# Fitting a nanobody to the endoribonuclease YbeY

How do you grip a surface where opposite charges sit among greasy side chains? That is the problem at this site on YbeY, an endoribonuclease from Acidobacteriota. Its strands mix acidic, basic and aromatic residues, and a helix alongside adds more arginines. A binder must cover nonpolar surface without burying charges unpaired.

Here is the target: MEVETRSSASGAPSPARVRRVLSAAAAALGRRARDVSVYFCGDRRMTGLNRRWRRRSGPTDVLAFPAGGADSRFLGDIVISVPYATRQARHRGENVSREMDRLLLHGYLHLLGYDHETDHGQMEALESKLRRRLGIAEKTR

And here is our starting nanobody: QVQLVESGGGLVQAEGSLRLSCLVSGDFSNALSLGWYRQAPGKQREFVARIYRSGSAAYADSVRGRFTISKDNSKKTLYLQMGSLQPEDTAVYYCRLLLDGDYWGQGTQVTVSS

Structure prediction before any mutation:
């Protein structure tokens, strides 16, 4: 699995950590490792992307842009807002690093074609199971 | 608002070559994603190629070894050199830029005759 990691915001996880989380998710799902791009940004860039992609106002924590095509070596793009994710982690009483791992998993499942808005909770159930198996469990308040 | 304009499409014989260009109305040196997609009649849009900030590239398996993506930041232009063209490459080709939004061009028709 090749993972391009870029950041325009401070506090992003290292490229090595991003690769470890996504490679472990692919292995846990029995999926062929395909290439992924991950971008860490601020709220301003996320707000622009969220408005256009999801047709919603304001920033969000993660967006996924699938490349499409079943034979593609490139799976797609994941975009994470570091300041948004940091605020959400603090609200939940979680370590920011674990929140970043959760968002990477969430984005990856979207790139694989899971969609929590149309799947009656299947993606959320799978995400929780993977986080538990990989040791990226969400801390309760 | 960023605009993308593709050019260089046309009719070409099988085994022929074309070079597509995509002129971007703004600077794309900080692009999050930059690449080419295509849509054949009656099919879903599919990935063709992308170029990373480093200058390395990724390709769909169906075009690997035949197509080459490149860019020129100073000219605000993305390129797709297409060689050994086959009738199956017939499609509308789109450039895509992920920057402060997800931008797509209007497309350029490539038709490969046998």
């Amino acid at each position: 699995m090749e993972v391009e990691t870029r950041s325009s915001a401070s506090g992003a996880p290292s490229p090595a950590r991003v690769r470890r989380v996504l490679s472990a998710a692919a292995a846990a799902l029995g999926r062929r490792a395909r290439d992924v791009s991950v971008y860490f940004c601020g709220d301003r860039r996320m707000t622009g992307l969220n408005r256009r992609w999801r047709r919603r106002s304001g920033p969000t924590d993660v967006l996924a842009f699938p490349a499409g095509g079943a034979d593609s070596r490139f799976l797609g793009d994941i975009v994470i807002s570091v300041p948004y994710a940091t605020r959400q982690a603090r609200h939940r009483g979680e370590n920011v690093s674990r929140e970043m791992d959760r968002l990477l998993l969430h984005g990856y499942l979207h790139l694989l074609g899971y969609d929590h808005e149309t799947d009656h909770g299947q993606m959320e159930a799978l995400e929780s199971k993977l986080r538990r198996r990989l040791g990226i469990a969400e801390k309760t308040r | 608002q960023v605009q993308l304009v593709e050019s260089g499409g046309g009719l070409v014989q099988a085994e022929g070559s074309l070079r597509l260009s995509c002129l971007v109305s703004g600077d794309f040196s900080n692009a999050l994603s930059l690449g080419w997609y295509r849509q054949a009649p009656g099919k879903q849009r599919e990935f063709v190629a992308r170029i990373y900030r480093s200058g390395s590239a990724a390709y769909a398996d169906s075009v690997r070894g035949r197509f080459t993506i490149s860019k020129d930041n100073s000219k605000k232009t993305l390129y797709l050199q297409m060689g050994s063209l086959q009738p199956e490459d017939t499609a509308v080709y789109y450039c895509r830029l992920l920057l402060d939004g997800d931008y797509w061009g209007q497309g350029t028709q490539v038709t490969v005759s046998s």

Every structure and outcome we discuss is computed, and none has been measured. Numbering runs sequentially along each chain, with no antibody scheme. Mutations are always in the binder, and each variant is compared with the working design, the best so far.

## 1. D100->E/D102->W

In the model, D100->E/D102->W renders the binder far less sticky. In CDR3, E100 stays peripheral, while W102 spreads beyond target F65 to L49, D77 and V79. But the pose shifts, and binder L98 loses its packing, perhaps crowded out by the tryptophan.

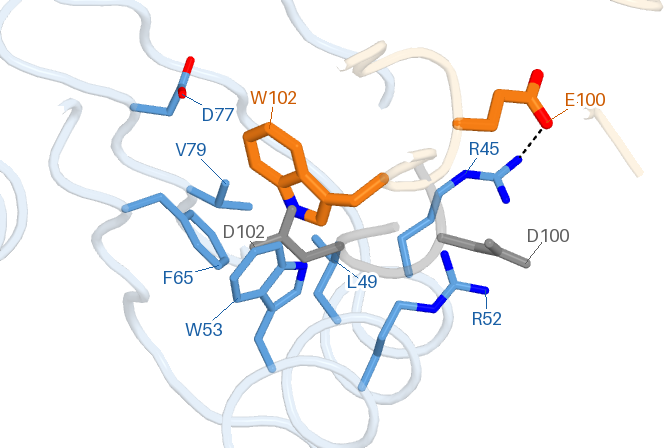
D100->E/D102->W, with old side chains gray and new ones orange, beside target L49, F65, D77 and V79 in blue. In every panel, a dashed line is a polar contact in that particular model; a bond that most other predictions lack is treated as absent in the text.

## 2. R96->L/G101->A

Per the model, R96->L/G101->A probably impairs recognition severely. Leucine cannot replace R96's salt bridge to target D77, and alanine adds bulk where glycine skims target L49 and R52. No reliable pose emerges, so the cause stays uncertain.

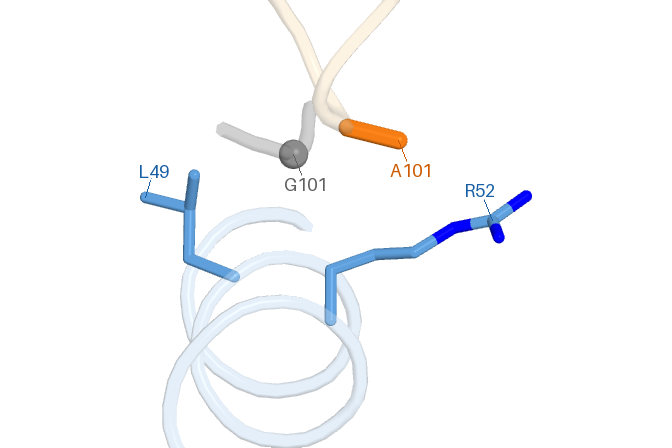
G101->A with target L49 and R52.

## 3. Y52->D/L99->N

The predicted effect of Y52->D/L99->N on binding is detrimental. In CDR2, a ring resting on target E4 becomes a carboxylate, and binder R50 loses its bridge to target D77. Repulsion between the acids plausibly outweighs N99's new hydrogen bond to target R45.

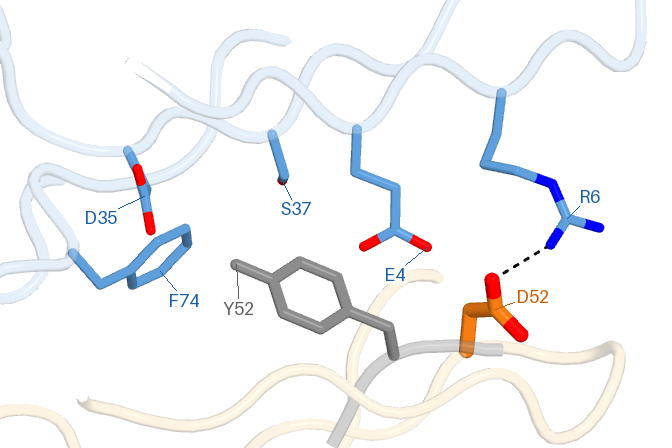
Y52->D with target E4, D35 and F74.

## 4. R50->Y/L98->F

R50->Y/L98->F is expected to weaken binding. Tyrosine still lies against target F74, but forfeits arginine's salt bridges to target E4 and D77 and its hydrogen bond to target S37. F98's added reach to target V79 apparently cannot compensate.

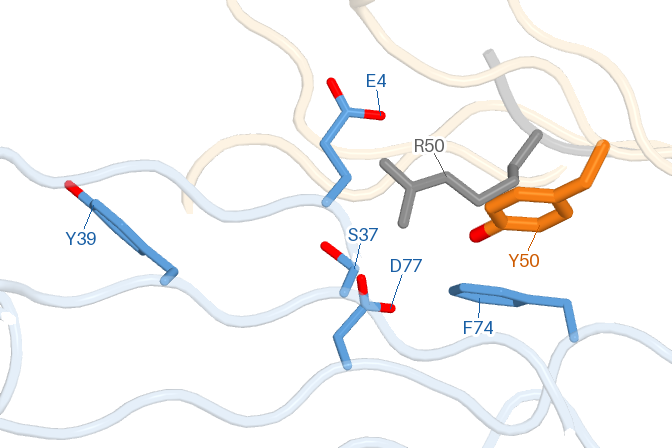
R50->Y with target E4, S37, F74 and D77.

## 5. L32->I/L99->W

The L32->I/L99->W change helps predicted binding. In CDR1, isoleucine keeps the contact with target Y39 and adds target V79. Tryptophan settles against target R45, which leucine only brushes; a broad aromatic face generally suits arginine. Either mutation may be responsible, and both enter the working design.

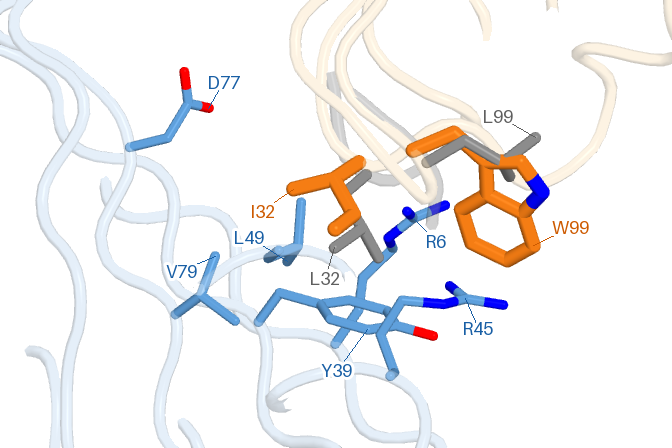
L32->I/L99->W with target Y39, R45 and V79.

## 6. R53->Y/D100->S

By computation, R53->Y/D100->S makes the binder stickier. Tyrosine preserves packing against target R6, removes a positive charge beside it, and gains a backbone hydrogen bond to target E4. S100 stays marginal, but its neighbor W99 gains a backbone hydrogen bond to target R45. We carry both mutations forward.

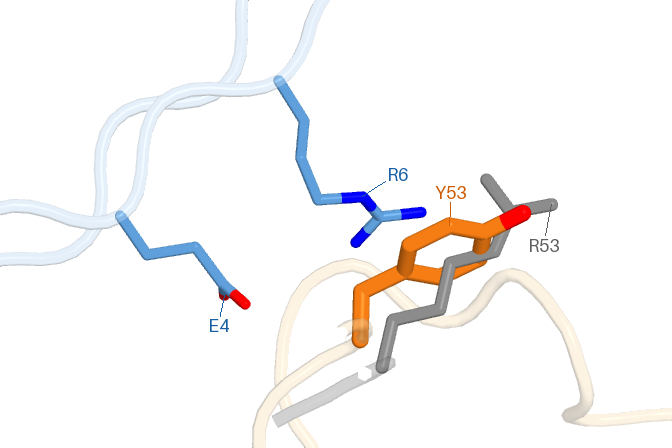
R53->Y with target E4 and R6.

## 7. I32->L/Y52->F

The model suggests that I32->L/Y52->F greatly impairs recognition. Leucine lets go of target V79, yet phenylalanine keeps target E4 and adds target F74, and binder S54 gains a hydrogen bond. These contacts do not explain so large a drop.

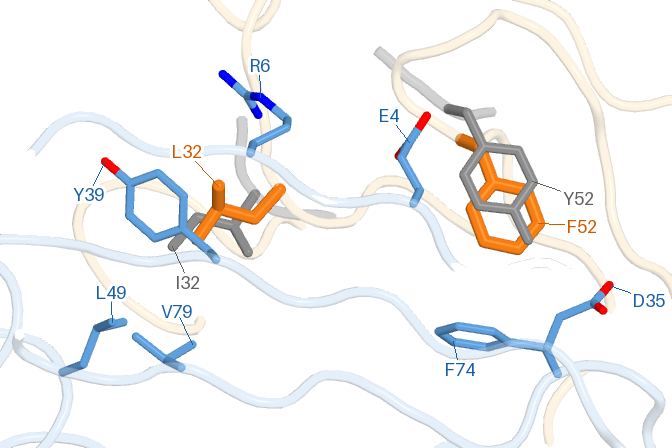
I32->L/Y52->F with target E4, Y39, F74 and V79.

## 8. Y52->N/D102->S

The computed effect of Y52->N/D102->S is strongly detrimental. Asparagine adds a hydrogen bond to target E4, while position 102 moves from target F65 to W53. Meanwhile binder S33 and R50 both release target D77, suggesting that the smaller side chains unsettle the wider polar network.

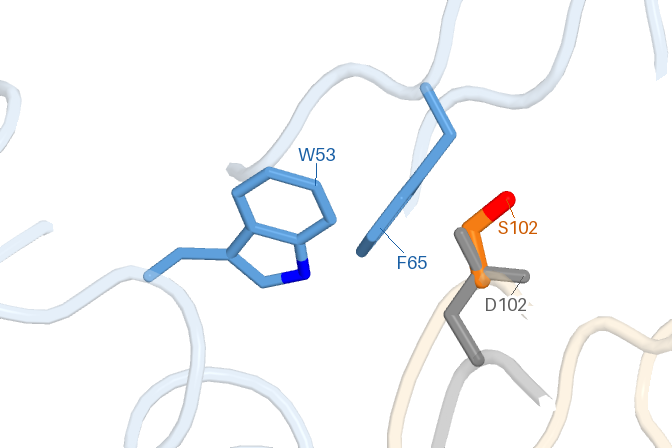
D102->S with target W53 and F65.

## 9. I32->L/S100->F

I32->L/S100->F is expected to weaken binding sharply. The nanobody docks differently, with position 32 leaving target Y39 and V79 for F65, and F100 meeting target W53. Possibly the original pose cannot accommodate a ring where serine grazes the helix.

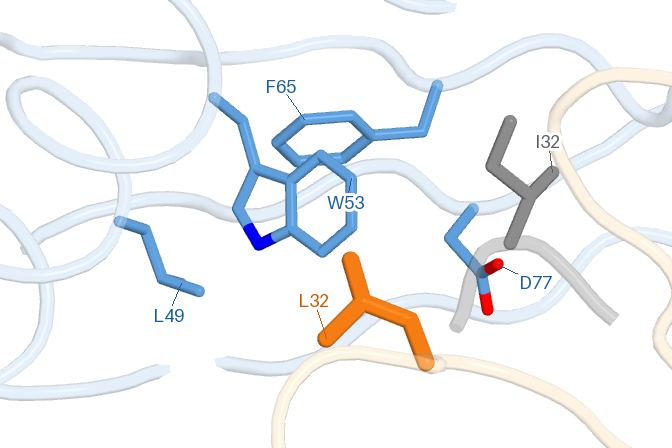
I32->L with target L49, W53 and F65, the old binder laid onto the new pose.

## 10. I32->L/W99->L

The I32->L/W99->L change badly hurts modelled binding. Restoring both leucines costs the contact with target V79, plus the packing and backbone hydrogen bond at target R45. This supports the isoleucine and tryptophan as a pair, without separating their contributions.

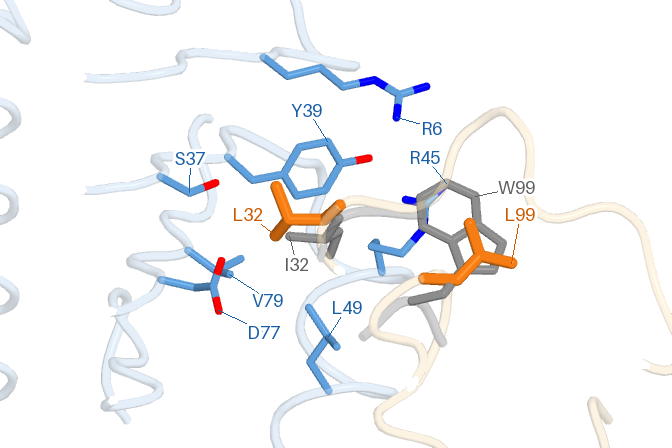
I32->L/W99->L with target Y39, R45 and V79.

## 11. L98->P/D102->L

In the prediction, L98->P/D102->L leaves the binder much less sticky. Both positions lose target F65, and the nanobody adopts another pose. Proline restricts the backbone and may reshape CDR3, though the leucine could share the blame.

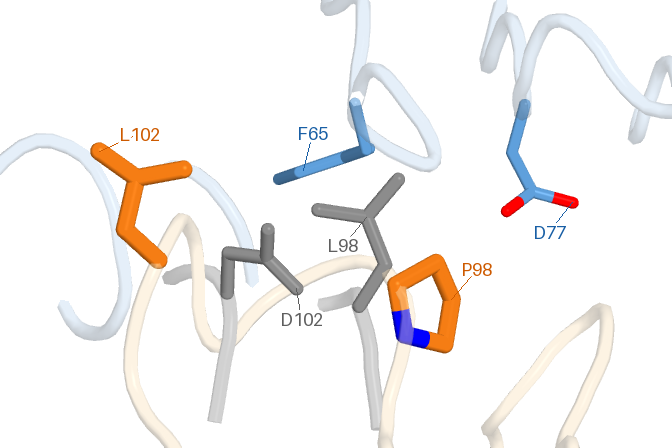
L98->P/D102->L with target F65 and D77, the old binder overlaid on the new pose.

## 12. S33->P/S54->Y

Per the model, S33->P/S54->Y probably does great harm to recognition. Proline lacks the hydroxyl that bonds to target D77. Y54 reaches target R6 and Y39, but the pose shifts, and binder N30, A31 and I32 lose their hold on those same residues. The tyrosine may be competing with CDR1.

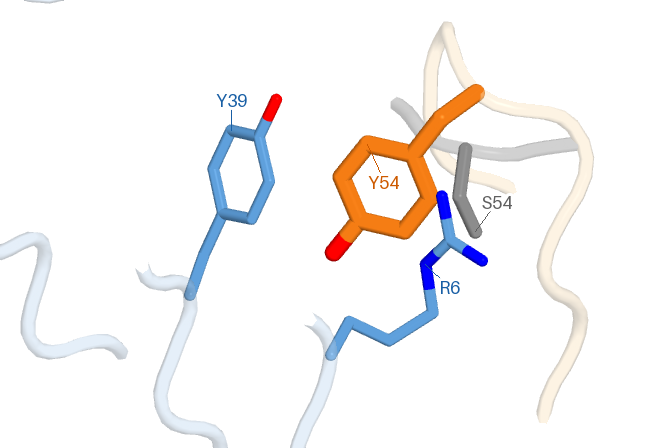
S54->Y with target R6 and Y39, the old binder laid onto the new pose.

## 13. W99->Y/S100->A

The predicted effect of W99->Y/S100->A is highly unfavorable. The smaller ring still leans on target R45 but loses the backbone hydrogen bond, and binder N30 loses its own to target R6. Alanine remains peripheral. Tryptophan's size, serine's hydroxyl or both may help seat the loop.

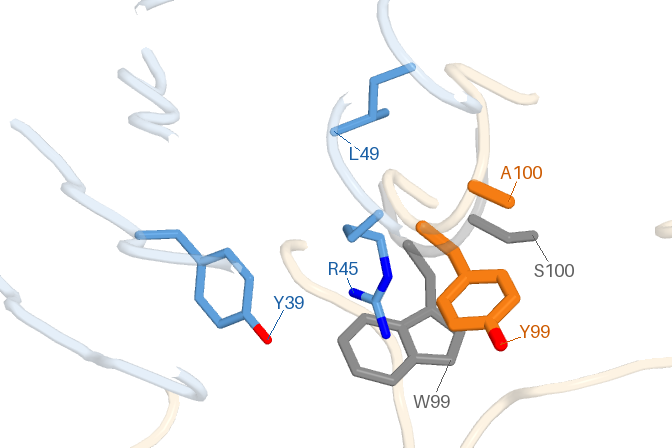
W99->Y/S100->A with target Y39, R45 and L49.

## 14. F28->I/Y52->R

F28->I/Y52->R is expected to improve binding. Arginine retains the packing against target E4 and adds a salt bridge to target E2, although binder I32 loses target V79 and binder R50 loses its bridge to target D77. Charge matching is the likely explanation. Position 28 makes no lasting contact before or after, but could act indirectly. Both mutations join the working design.

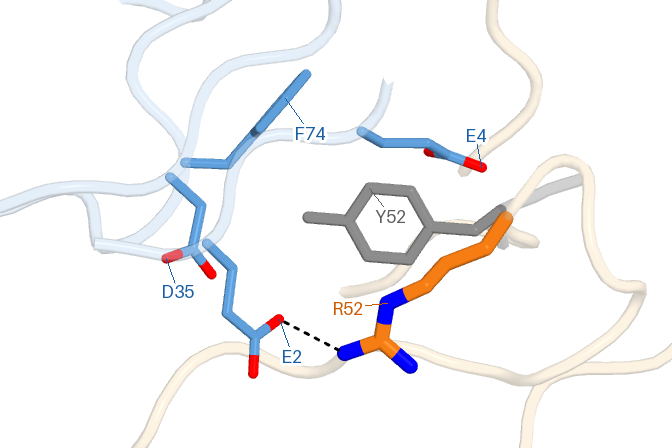
Y52->R with target E2 and E4.

## 15. N30->G/Y53->R

The N30->G/Y53->R change is roughly neutral for predicted binding. G30 keeps the backbone hydrogen bond to target R6, and R53 the one to target E4. Such bonds can survive side-chain swaps, which may explain the tolerance, even with positive charge back beside target R6. The working design stays unchanged.

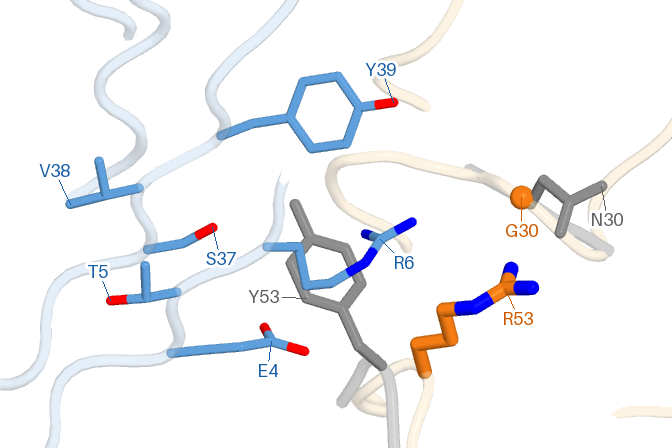
N30->G/Y53->R with target E4 and R6.

## 16. R52->Y/R96->A

As modelled, R52->Y/R96->A renders the binder far less sticky. The salt bridges to target E2 and D77 vanish, and the pose changes. Since earlier working designs accommodate Y52, suspicion falls mainly on losing R96.

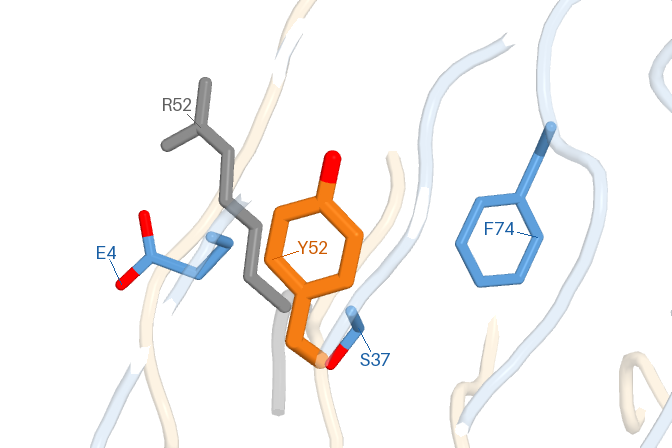
R52->Y with target E4, S37 and F74, the old binder overlaid on the new pose.

## 17. S33->Y/Y103->I

The model indicates that S33->Y/Y103->I probably impairs recognition drastically. Position 33 loses its hydrogen bond to target D77, and position 103 its faint touch on target R52. The binder shifts and its W99 leaves target R45, perhaps because tyrosine is too bulky for serine's place.

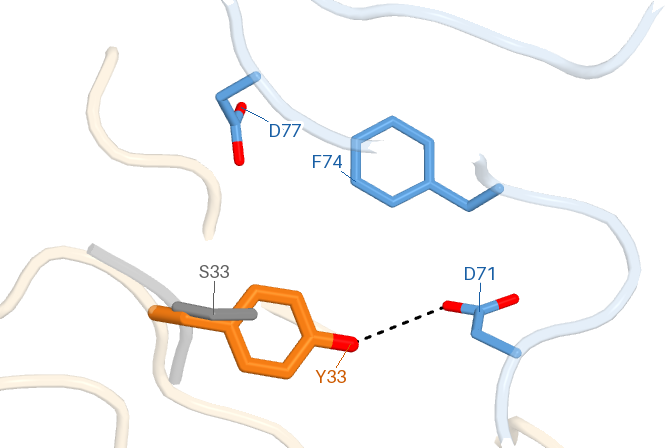
S33->Y with target F74 and D77, the old binder laid onto the new pose.

## What this target asks for

The best design is variant 14, carrying F28->I/L32->I/Y52->R/R53->Y/L99->W/D100->S, and it is predicted to bind far better than the start.

Its sequence is: QVQLVESGGGLVQAEGSLRLSCLVSGDISNAISLGWYRQAPGKQREFVARIRYSGSAAYADSVRGRFTISKDNSKKTLYLQMGSLQPEDTAVYYCRLLWSGDYWGQGTQVTVSS

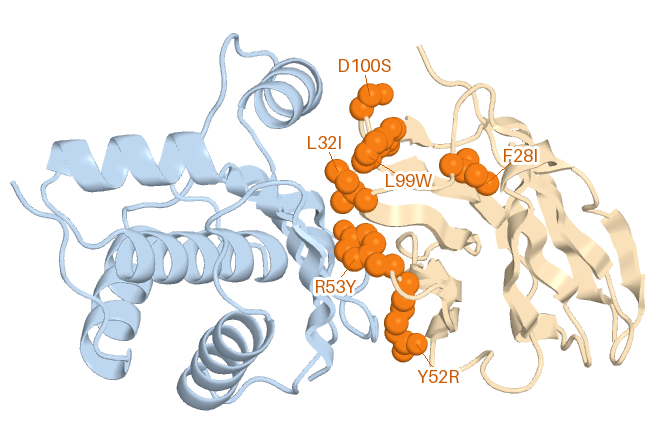
The final complex, with target pale blue, binder pale orange, and side chains that differ from the start as orange spheres.

Because mutations come in pairs here, the lessons for single positions are inferences. The predictions favor arginines facing the acidic strands: binder R50, R52 and R96 pair with target E4, E2 and D77 respectively, and the small hydroxyl of binder S33 also serves that aspartate.

Around those charges, they favor well-fitted nonpolar side chains: binder I32 against target Y39, binder L98 against target F65, and binder W99 against target R45, with a serine next in the loop. Framework Y37 and F47 cover target A67 and F74. Binder positions 30 and 53, which keep their backbone hydrogen bonds when swapped, appear more forgiving.

The predictions disfavor variants that put an acid beside target E4, remove binder R50 or R96, place proline at binder 33 or 98, or bring large rings to binder 33, 100 or 102. On this surface, a new contact seldom seems worth dislodging the existing pose.